# Substitutions in a minibinder against amidophosphoribosyltransferase

The target is a Flavobacteriales protein annotated as amidophosphoribosyltransferase, possibly a single domain of it.

Target sequence: MFLVDLLFPNRCLECKRIIHPEEVVCELCFNQINFTHHHISESNLLTEKCRLLFPIENAFALMQFERQSTSQKIIHQLKYGRREKIGKIIANWTAEKLDFSHSKPDLLVTVPLHPKKLKERGYNQLHLFADELSKNLKIPCEHTLIKRNFYKKAQAKKKKEQRNFNENLFSITRNISNHHILVIDDVFTTGNTMSAVAWEILKAGDNKVSVLVMAMD

Starting 71-residue minibinder: GRDRDDDDDDDDDDDLEDFFEEAFEVFMAGFQKLYQENGGKASRSLMAAYEDLQQIFEDFADAFEDDFDDD

In silico complex, binder last:
Amino acid sequence: MFLVDLLFPNRCLECKRIIHPEEVVCELCFNQINFTHHHISESNLLTEKCRLLFPIENAFALMQFERQSTSQKIIHQLKYGRREKIGKIIANWTAEKLDFSHSKPDLLVTVPLHPKKLKERGYNQLHLFADELSKNLKIPCEHTLIKRNFYKKAQAKKKKEQRNFNENLFSITRNISNHHILVIDDVFTTGNTMSAVAWEILKAGDNKVSVLVMAMD
Amino acid sequence: GRDRDDDDDDDDDDDLEDFFEEAFEVFMAGFQKLYQENGGKASRSLMAAYEDLQQIFEDFADAFEDDFDDD
Repeated sequence: MFLVDLLFPNRCLECKRIIHPEEVVCELCFNQINFTHHHISESNLLTEKCRLLFPIENAFALMQFERQSTSQKIIHQLKYGRREKIGKIIANWTAEKLDFSHSKPDLLVTVPLHPKKLKERGYNQLHLFADELSKNLKIPCEHTLIKRNFYKKAQAKKKKEQRNFNENLFSITRNISNHHILVIDDVFTTGNTMSAVAWEILKAGDNKVSVLVMAMD
Repeated sequence: GRDRDDDDDDDDDDDLEDFFEEAFEVFMAGFQKLYQENGGKASRSLMAAYEDLQQIFEDFADAFEDDFDDD
């Protein structure tokens, strides 16, 4: 490990300076990241955006998403760089900024990746982030509570029962009620995905929904 | 940005799935207006409307699939 670091040093994602193997960016570039500085226990810009879409408890975004910025590079590396450690590092940054003084979630859940993207990438980049966050917060995490549905073209015309169209883009895979669920995704833009997930959780029972994203646009 | 921004240019063989996903988004946009007009609350009548709209979407999808299967 140490000798590999001498031959293949870890470099800052932004400025390419050699940095510690367990870092993503150097200290200078870290201080230039556009963190939102949200407090999850208080209403913030993400809370207000979500409130237009569904009854939200709390919301948190780690970073503001900006094109051609460090936040875009971090998210891009998580998606396409196959650097699973980035997810864990970002989870540690996130955990340090979270304070659930009023209402602590009892369950973390991840938004399922679209099947086409899962096939293309080979993994769901949120899982390592969410698992590390679960460890830091001591809150259990489920990657399978929310199922993404998709239409499959019928294999044969004479077997209509084998067509698997689900009217919901998402569904809940088990009975769940009286939980405060923190839904985790990578980027919040229009909120369409988050809204669809949230309403399924709210329909499933007397649940509360909070949102956590790595970046908001 | 979004789940769809970076990866949309590569979907030759899932046009029907994309169609239903787009239709579902339009459907949810309509529901979002009902939610907002209901004062931003998940009342019993709003949840009933959510279930009714899901049934309407299911009926639409079934009818569309039947037309595809009938030669």

All structures and binding effects described here are computed predictions, not measurements.

The site combines a largely hydrophobic patch (target L52 to P55, and W199) with loops bearing target Y151, R163, F165, E167 and N168. Both binder helices span these regions. Each candidate is compared with the baseline, the best design so far.

## L46V and E65K

Binder L46 grazes target W199, while E65 lies against target Y151 and forms a salt bridge with R163. The candidate is inferior by the score and is dropped. It has no reliable binding geometry, so disrupted pairing with R163 is only a possible cause.

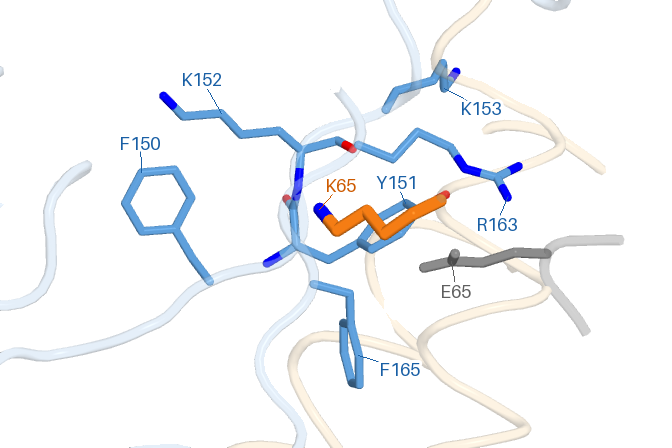
E65K overlaid on the baseline pose near target Y151 and R163, with the old side chain gray, the new one orange and target residues blue. Each close-up shows one of several predicted models, with close polar atoms joined by dashes; the text counts only contacts that most of the models share.

## F60R and E65K

Binder F60 has no persistent target contact, and E65 pairs with target R163. The score is essentially unchanged, and the baseline stays. R60 remains off the interface, while K65 keeps target Y151 and bridges to E167, which may offset the lost pairing.

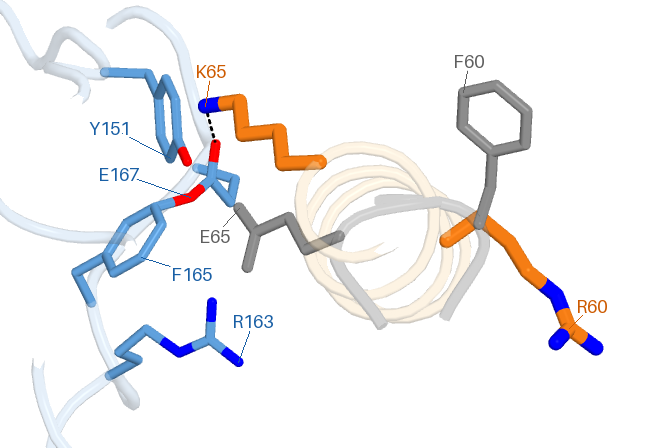
E65K and F60R, with target Y151, R163 and E167.

## D14Q, L16I and E21L

Binder D14 forms a salt bridge with target K116, L16 touches Y151, and E21 hydrogen-bonds to H114. Together the substitutions are predicted to destabilize the complex and are discarded. The new contacts are uncertain, but removing two carboxylates plausibly costs polar interactions.

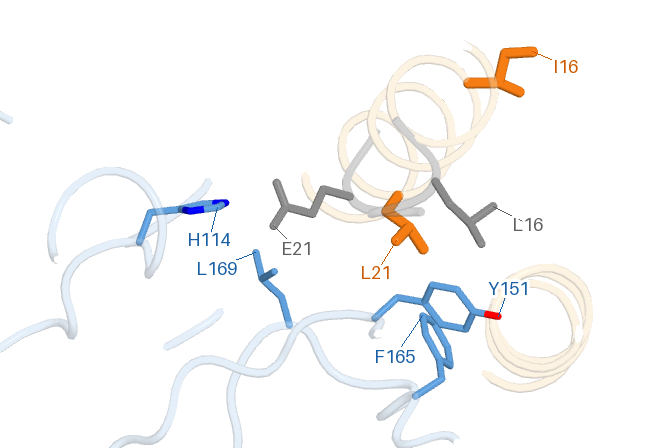
E21L and L16I overlaid on the baseline pose near target H114 and Y151.

## A42K, Q55D and D71L

Binder A42, in the loop between the helices, rests on target W199, whereas Q55 and D71 make no lasting contact. This candidate is expected to be a much stronger binder and becomes the baseline.

K42 lies along target L202 and hydrogen-bonds to the backbone of L202 and G205. Lysine can reach carbonyls at a helix end, which alanine cannot. Since D55 and L71 stay off the interface, K42 is the likeliest contributor, although it is not tested alone.

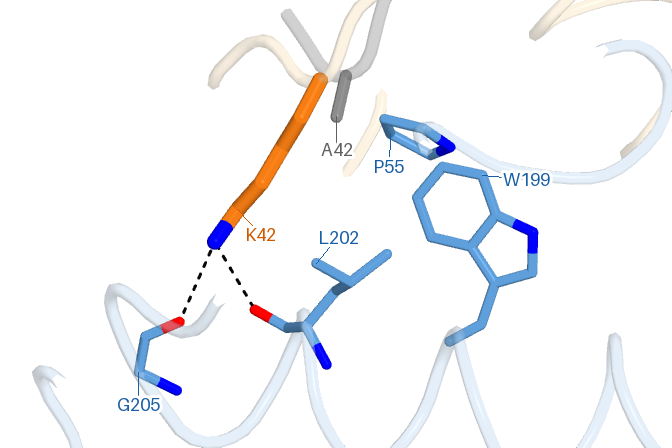
A42K, with target W199, L202 and G205.

## F31H, E58V and D62N

Binder F31 contacts target W199, E58 sits against the like-charged E167, and D62 brushes F165. The candidate is far inferior by the score and is rejected. It cannot be placed reliably; poorer hydrophobic packing on W199 may outweigh any relief of charge repulsion.

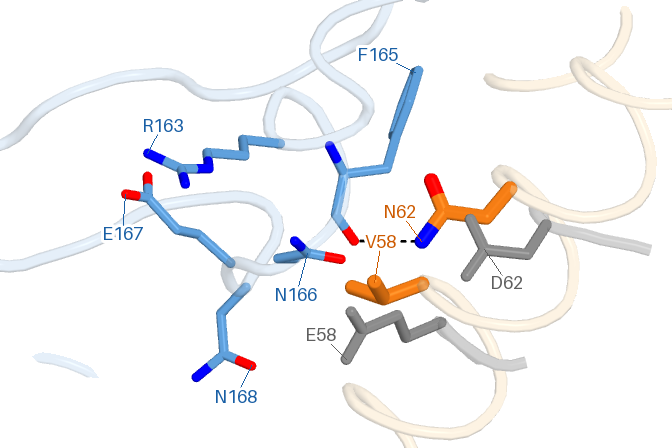
E58V and D62N, with target F165 and E167.

## E17V and D62S

Binder E17 hydrogen-bonds to target H114 and touches F150, while D62 skims F165. A weaker binder is expected, so the baseline stands. V17 keeps the F150 contact, and S62 has no stable partner. Valine's inability to bond to H114 may explain the decline.

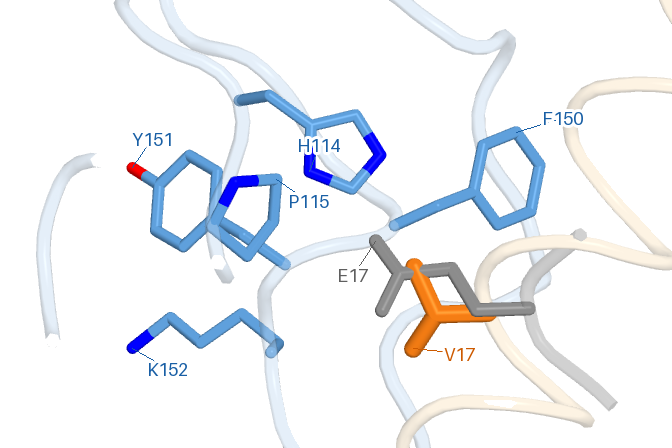
E17V, with target H114 and F150.

## F31H, Q54K and A61M

Binder F31 meets target W199, Q54 touches E167 and hydrogen-bonds to E200 and K203, and A61 has no consistent partner. The set is predicted to destabilize the complex greatly and is not kept. No dependable geometry emerges, but a polar ring beside W199 and a lysine near K203 could both be unfavorable.

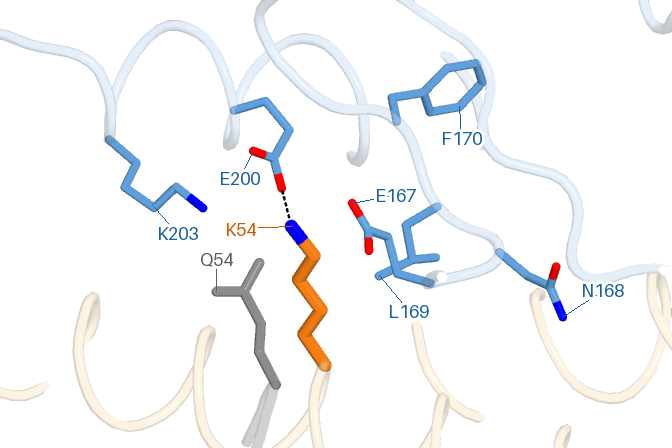
Q54K, with target E167, E200 and K203.

## Q36L, F57R and E58W

Binder Q36 hydrogen-bonds to the backbone of target L52, F57 contacts Y151, and E58 contacts E167. By the score the candidate is far inferior, leaving the baseline in place. Its placement is unresolved; the target loops may not accommodate the adjacent arginine and tryptophan.

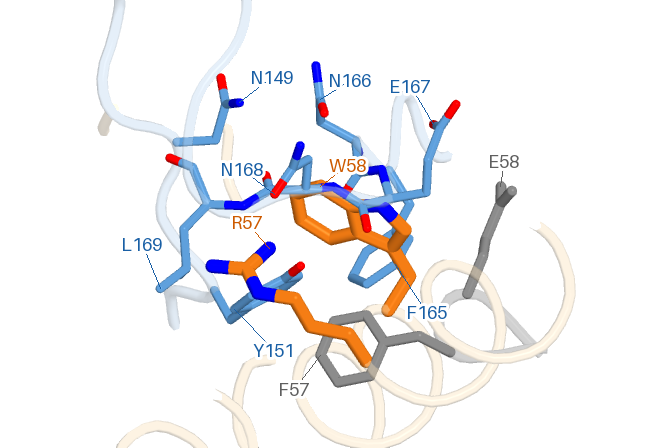
E58W and F57R overlaid on the baseline pose near target Y151 and E167.

## F24M, F31Q and F57I

Binder F24 nestles against target N168, L169 and A196, F31 against W199, and F57 against Y151. A much weaker binder is predicted, and none of the substitutions is retained. The new contacts cannot be assigned, though losing three aromatic rings probably removes substantial packing.

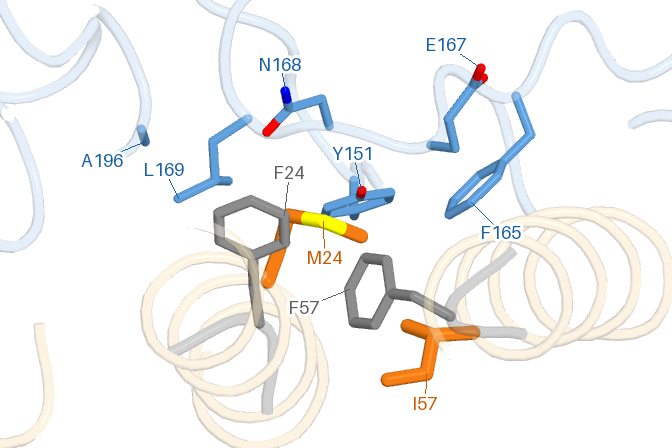
F24M and F57I overlaid on the baseline pose near target Y151, L169 and A196.

## F20Y and F24V

Binder F20 leans on target Y151, and F24 on N168, L169 and A196. This pair is predicted to destabilize the complex severely and is set aside. The binder shifts, with Y20 still on Y151 but V24 reaching only L169. Valine may be too short for this space, although the added hydroxyl on Y20 could also matter.

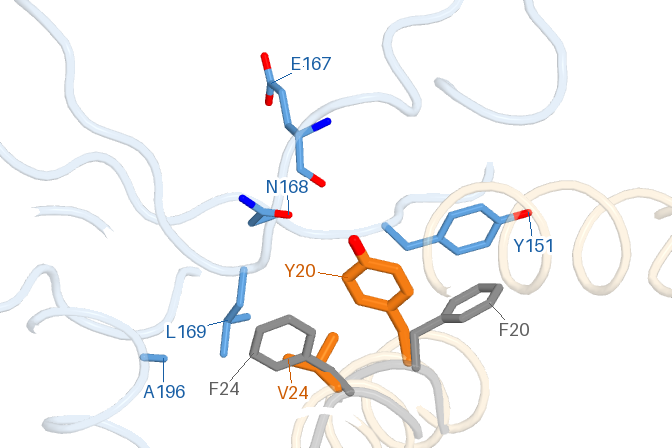
F24V and F20Y, with target Y151, L169 and A196.

## D13A and Q36L

Binder D13 lightly contacts target K153, and Q36 bonds to the backbone of target L52. The candidate is superior by the score, and both substitutions are carried forward.

A13 has no steady partner, while L36 packs against target L52. Binder Q32 now bonds to that residue's backbone, and E65 to target Y151. The gain may come from adding hydrophobic contact while a neighbor takes over the hydrogen bond. Q36L is therefore unlikely to explain the earlier loss alongside F57R and E58W.

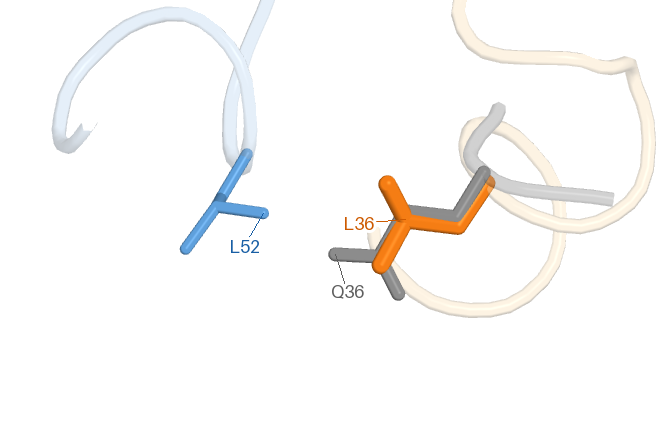
Q36L, with target L52.

## F31L, L36A and K41Y

Binder F31 contacts target W199, L36 contacts target L52, and K41 just reaches target P55. The candidate is expected to be a far weaker binder and is dropped. Its orientation is uncertain, but smaller side chains at 31 and 36 plausibly leave the hydrophobic patch poorly covered.

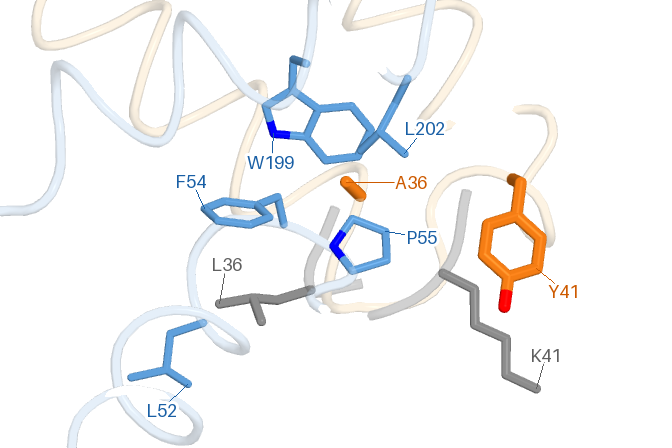
K41Y and L36A overlaid on the baseline pose near target L52 and P55.

## L16M, F24H and Q54M

In this baseline, binder L16 has no persistent contact, F24 touches target L169, and Q54 hydrogen-bonds to E200 and K203. The combination is predicted to stabilize the complex and becomes the baseline.

M16 reaches target Y151, and M54 packs against N168. H24 contacts L169 and A196 and hydrogen-bonds to N168, whose backbone also gains a bond from binder E58. Histidine may suit this partly polar spot by combining a flat ring with hydrogen bonding. The individual effects are not separated, and the gain comes despite binder K42 losing its packing on L202 and E65 its bond to Y151.

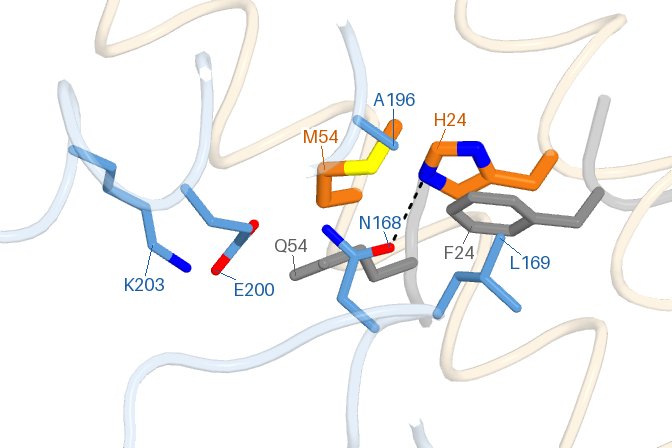
F24H and Q54M, with target N168, L169 and A196.

## Q32A, E58N and E65K

Binder Q32 bonds to the backbone of target L52. E58 lies along target N166 to N168 and bonds to the N168 backbone, while E65 touches Y151 and F165 and pairs with R163. The result is far inferior by the score, and the baseline holds.

The binder shifts, leaving A32 with glancing contacts, N58 with only N166, and K65 with only Y151. Binder H24 also loses its bond to N168. The lost polar interactions probably help to position the helices together.

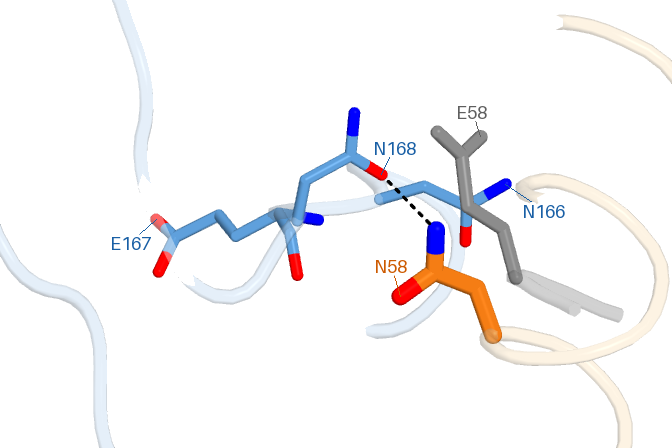
E58N, with target N166, E167 and N168.

## A13D, L46M and F57L

Binder A13 now contacts target K152, L46 contacts W199, and F57 contacts N168. Marked destabilization of the complex is predicted, so the candidate is rejected. In a shifted arrangement, M46 leaves W199, D13 and L57 scarcely reach their partners, and binder Y35 loses contacts with target R51 and L52. Side-chain shape at 46 and 57 may matter beyond hydrophobicity.

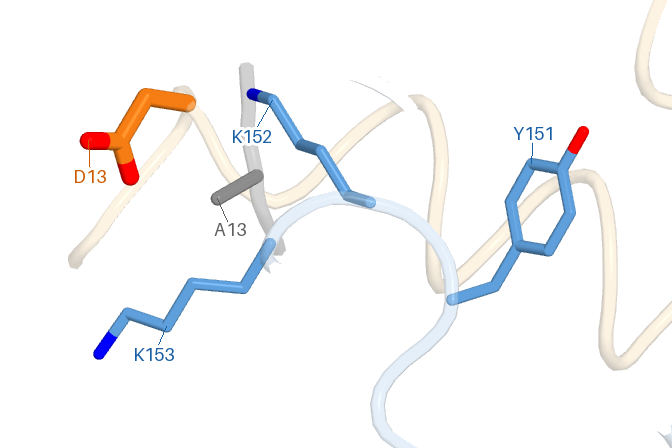
A13D, with target Y151, K152 and K153.

## Q32A and M54V

Binder Q32 hydrogen-bonds to the backbone of target L52, and M54 rests on target N168. A much weaker binder is expected, and neither substitution is kept. No trustworthy arrangement is found, but alanine cannot supply the side-chain bond, and the short, branched valine may suit both N168 and the helix poorly.

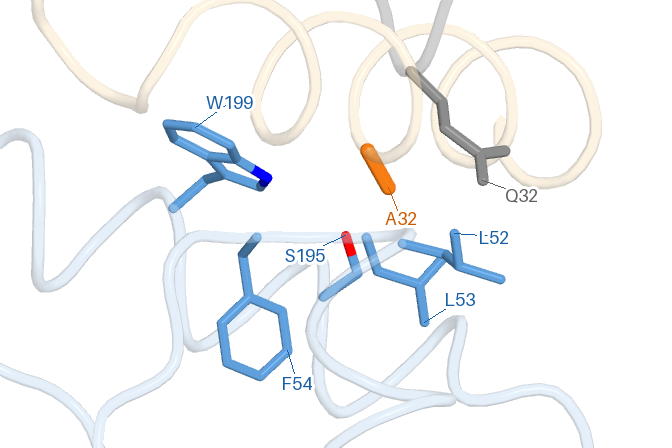
Q32A overlaid on the baseline pose near target L52 and L53.

## The final design and what the target favors

The best design carries D13A, L16M, F24H, Q36L, A42K, Q54M, Q55D and D71L. It is far superior to the start by the score, and its interface is predicted with confidence.

Final sequence: GRDRDDDDDDDDADDMEDFFEEAHEVFMAGFQKLYLENGGKKSRSLMAAYEDLMDIFEDFADAFEDDFDDL

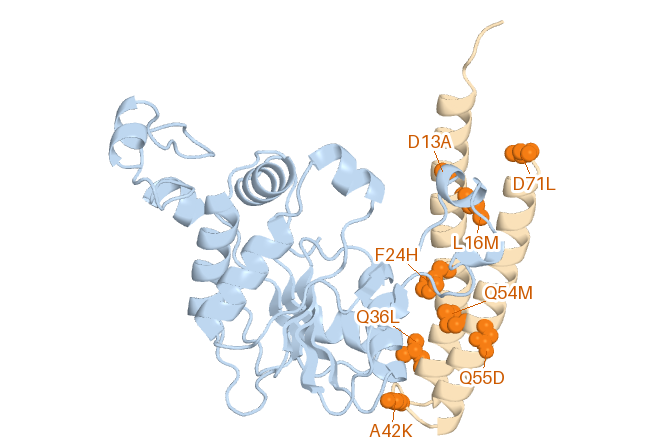
The final complex, with the target pale blue, the binder pale orange and side chains that differ from the start as orange spheres.

The predictions favor hydrophobic and aromatic cover of target W199 by binder M28, F31, Y35, L46, M47 and Y50, with L36 against target L52. At the edges of this patch, they favor side chains that bond to the target backbone, as binder Q32 and K42 do.

Around target N168, the preferred binder residues are a hydrogen-bonding ring at 24, methionine at 54, phenylalanine at 57 and glutamate at 58. Binder M16 and F20 cover target Y151, while glutamates at 17, 21 and 65 engage target H114, R148 and R163.

The predictions disfavor sets that replace binder F31, put valine at 24 or 54, shorten Q32 to alanine, or remove these interface glutamates. Because every candidate combines substitutions, each preference at a single position remains an inference.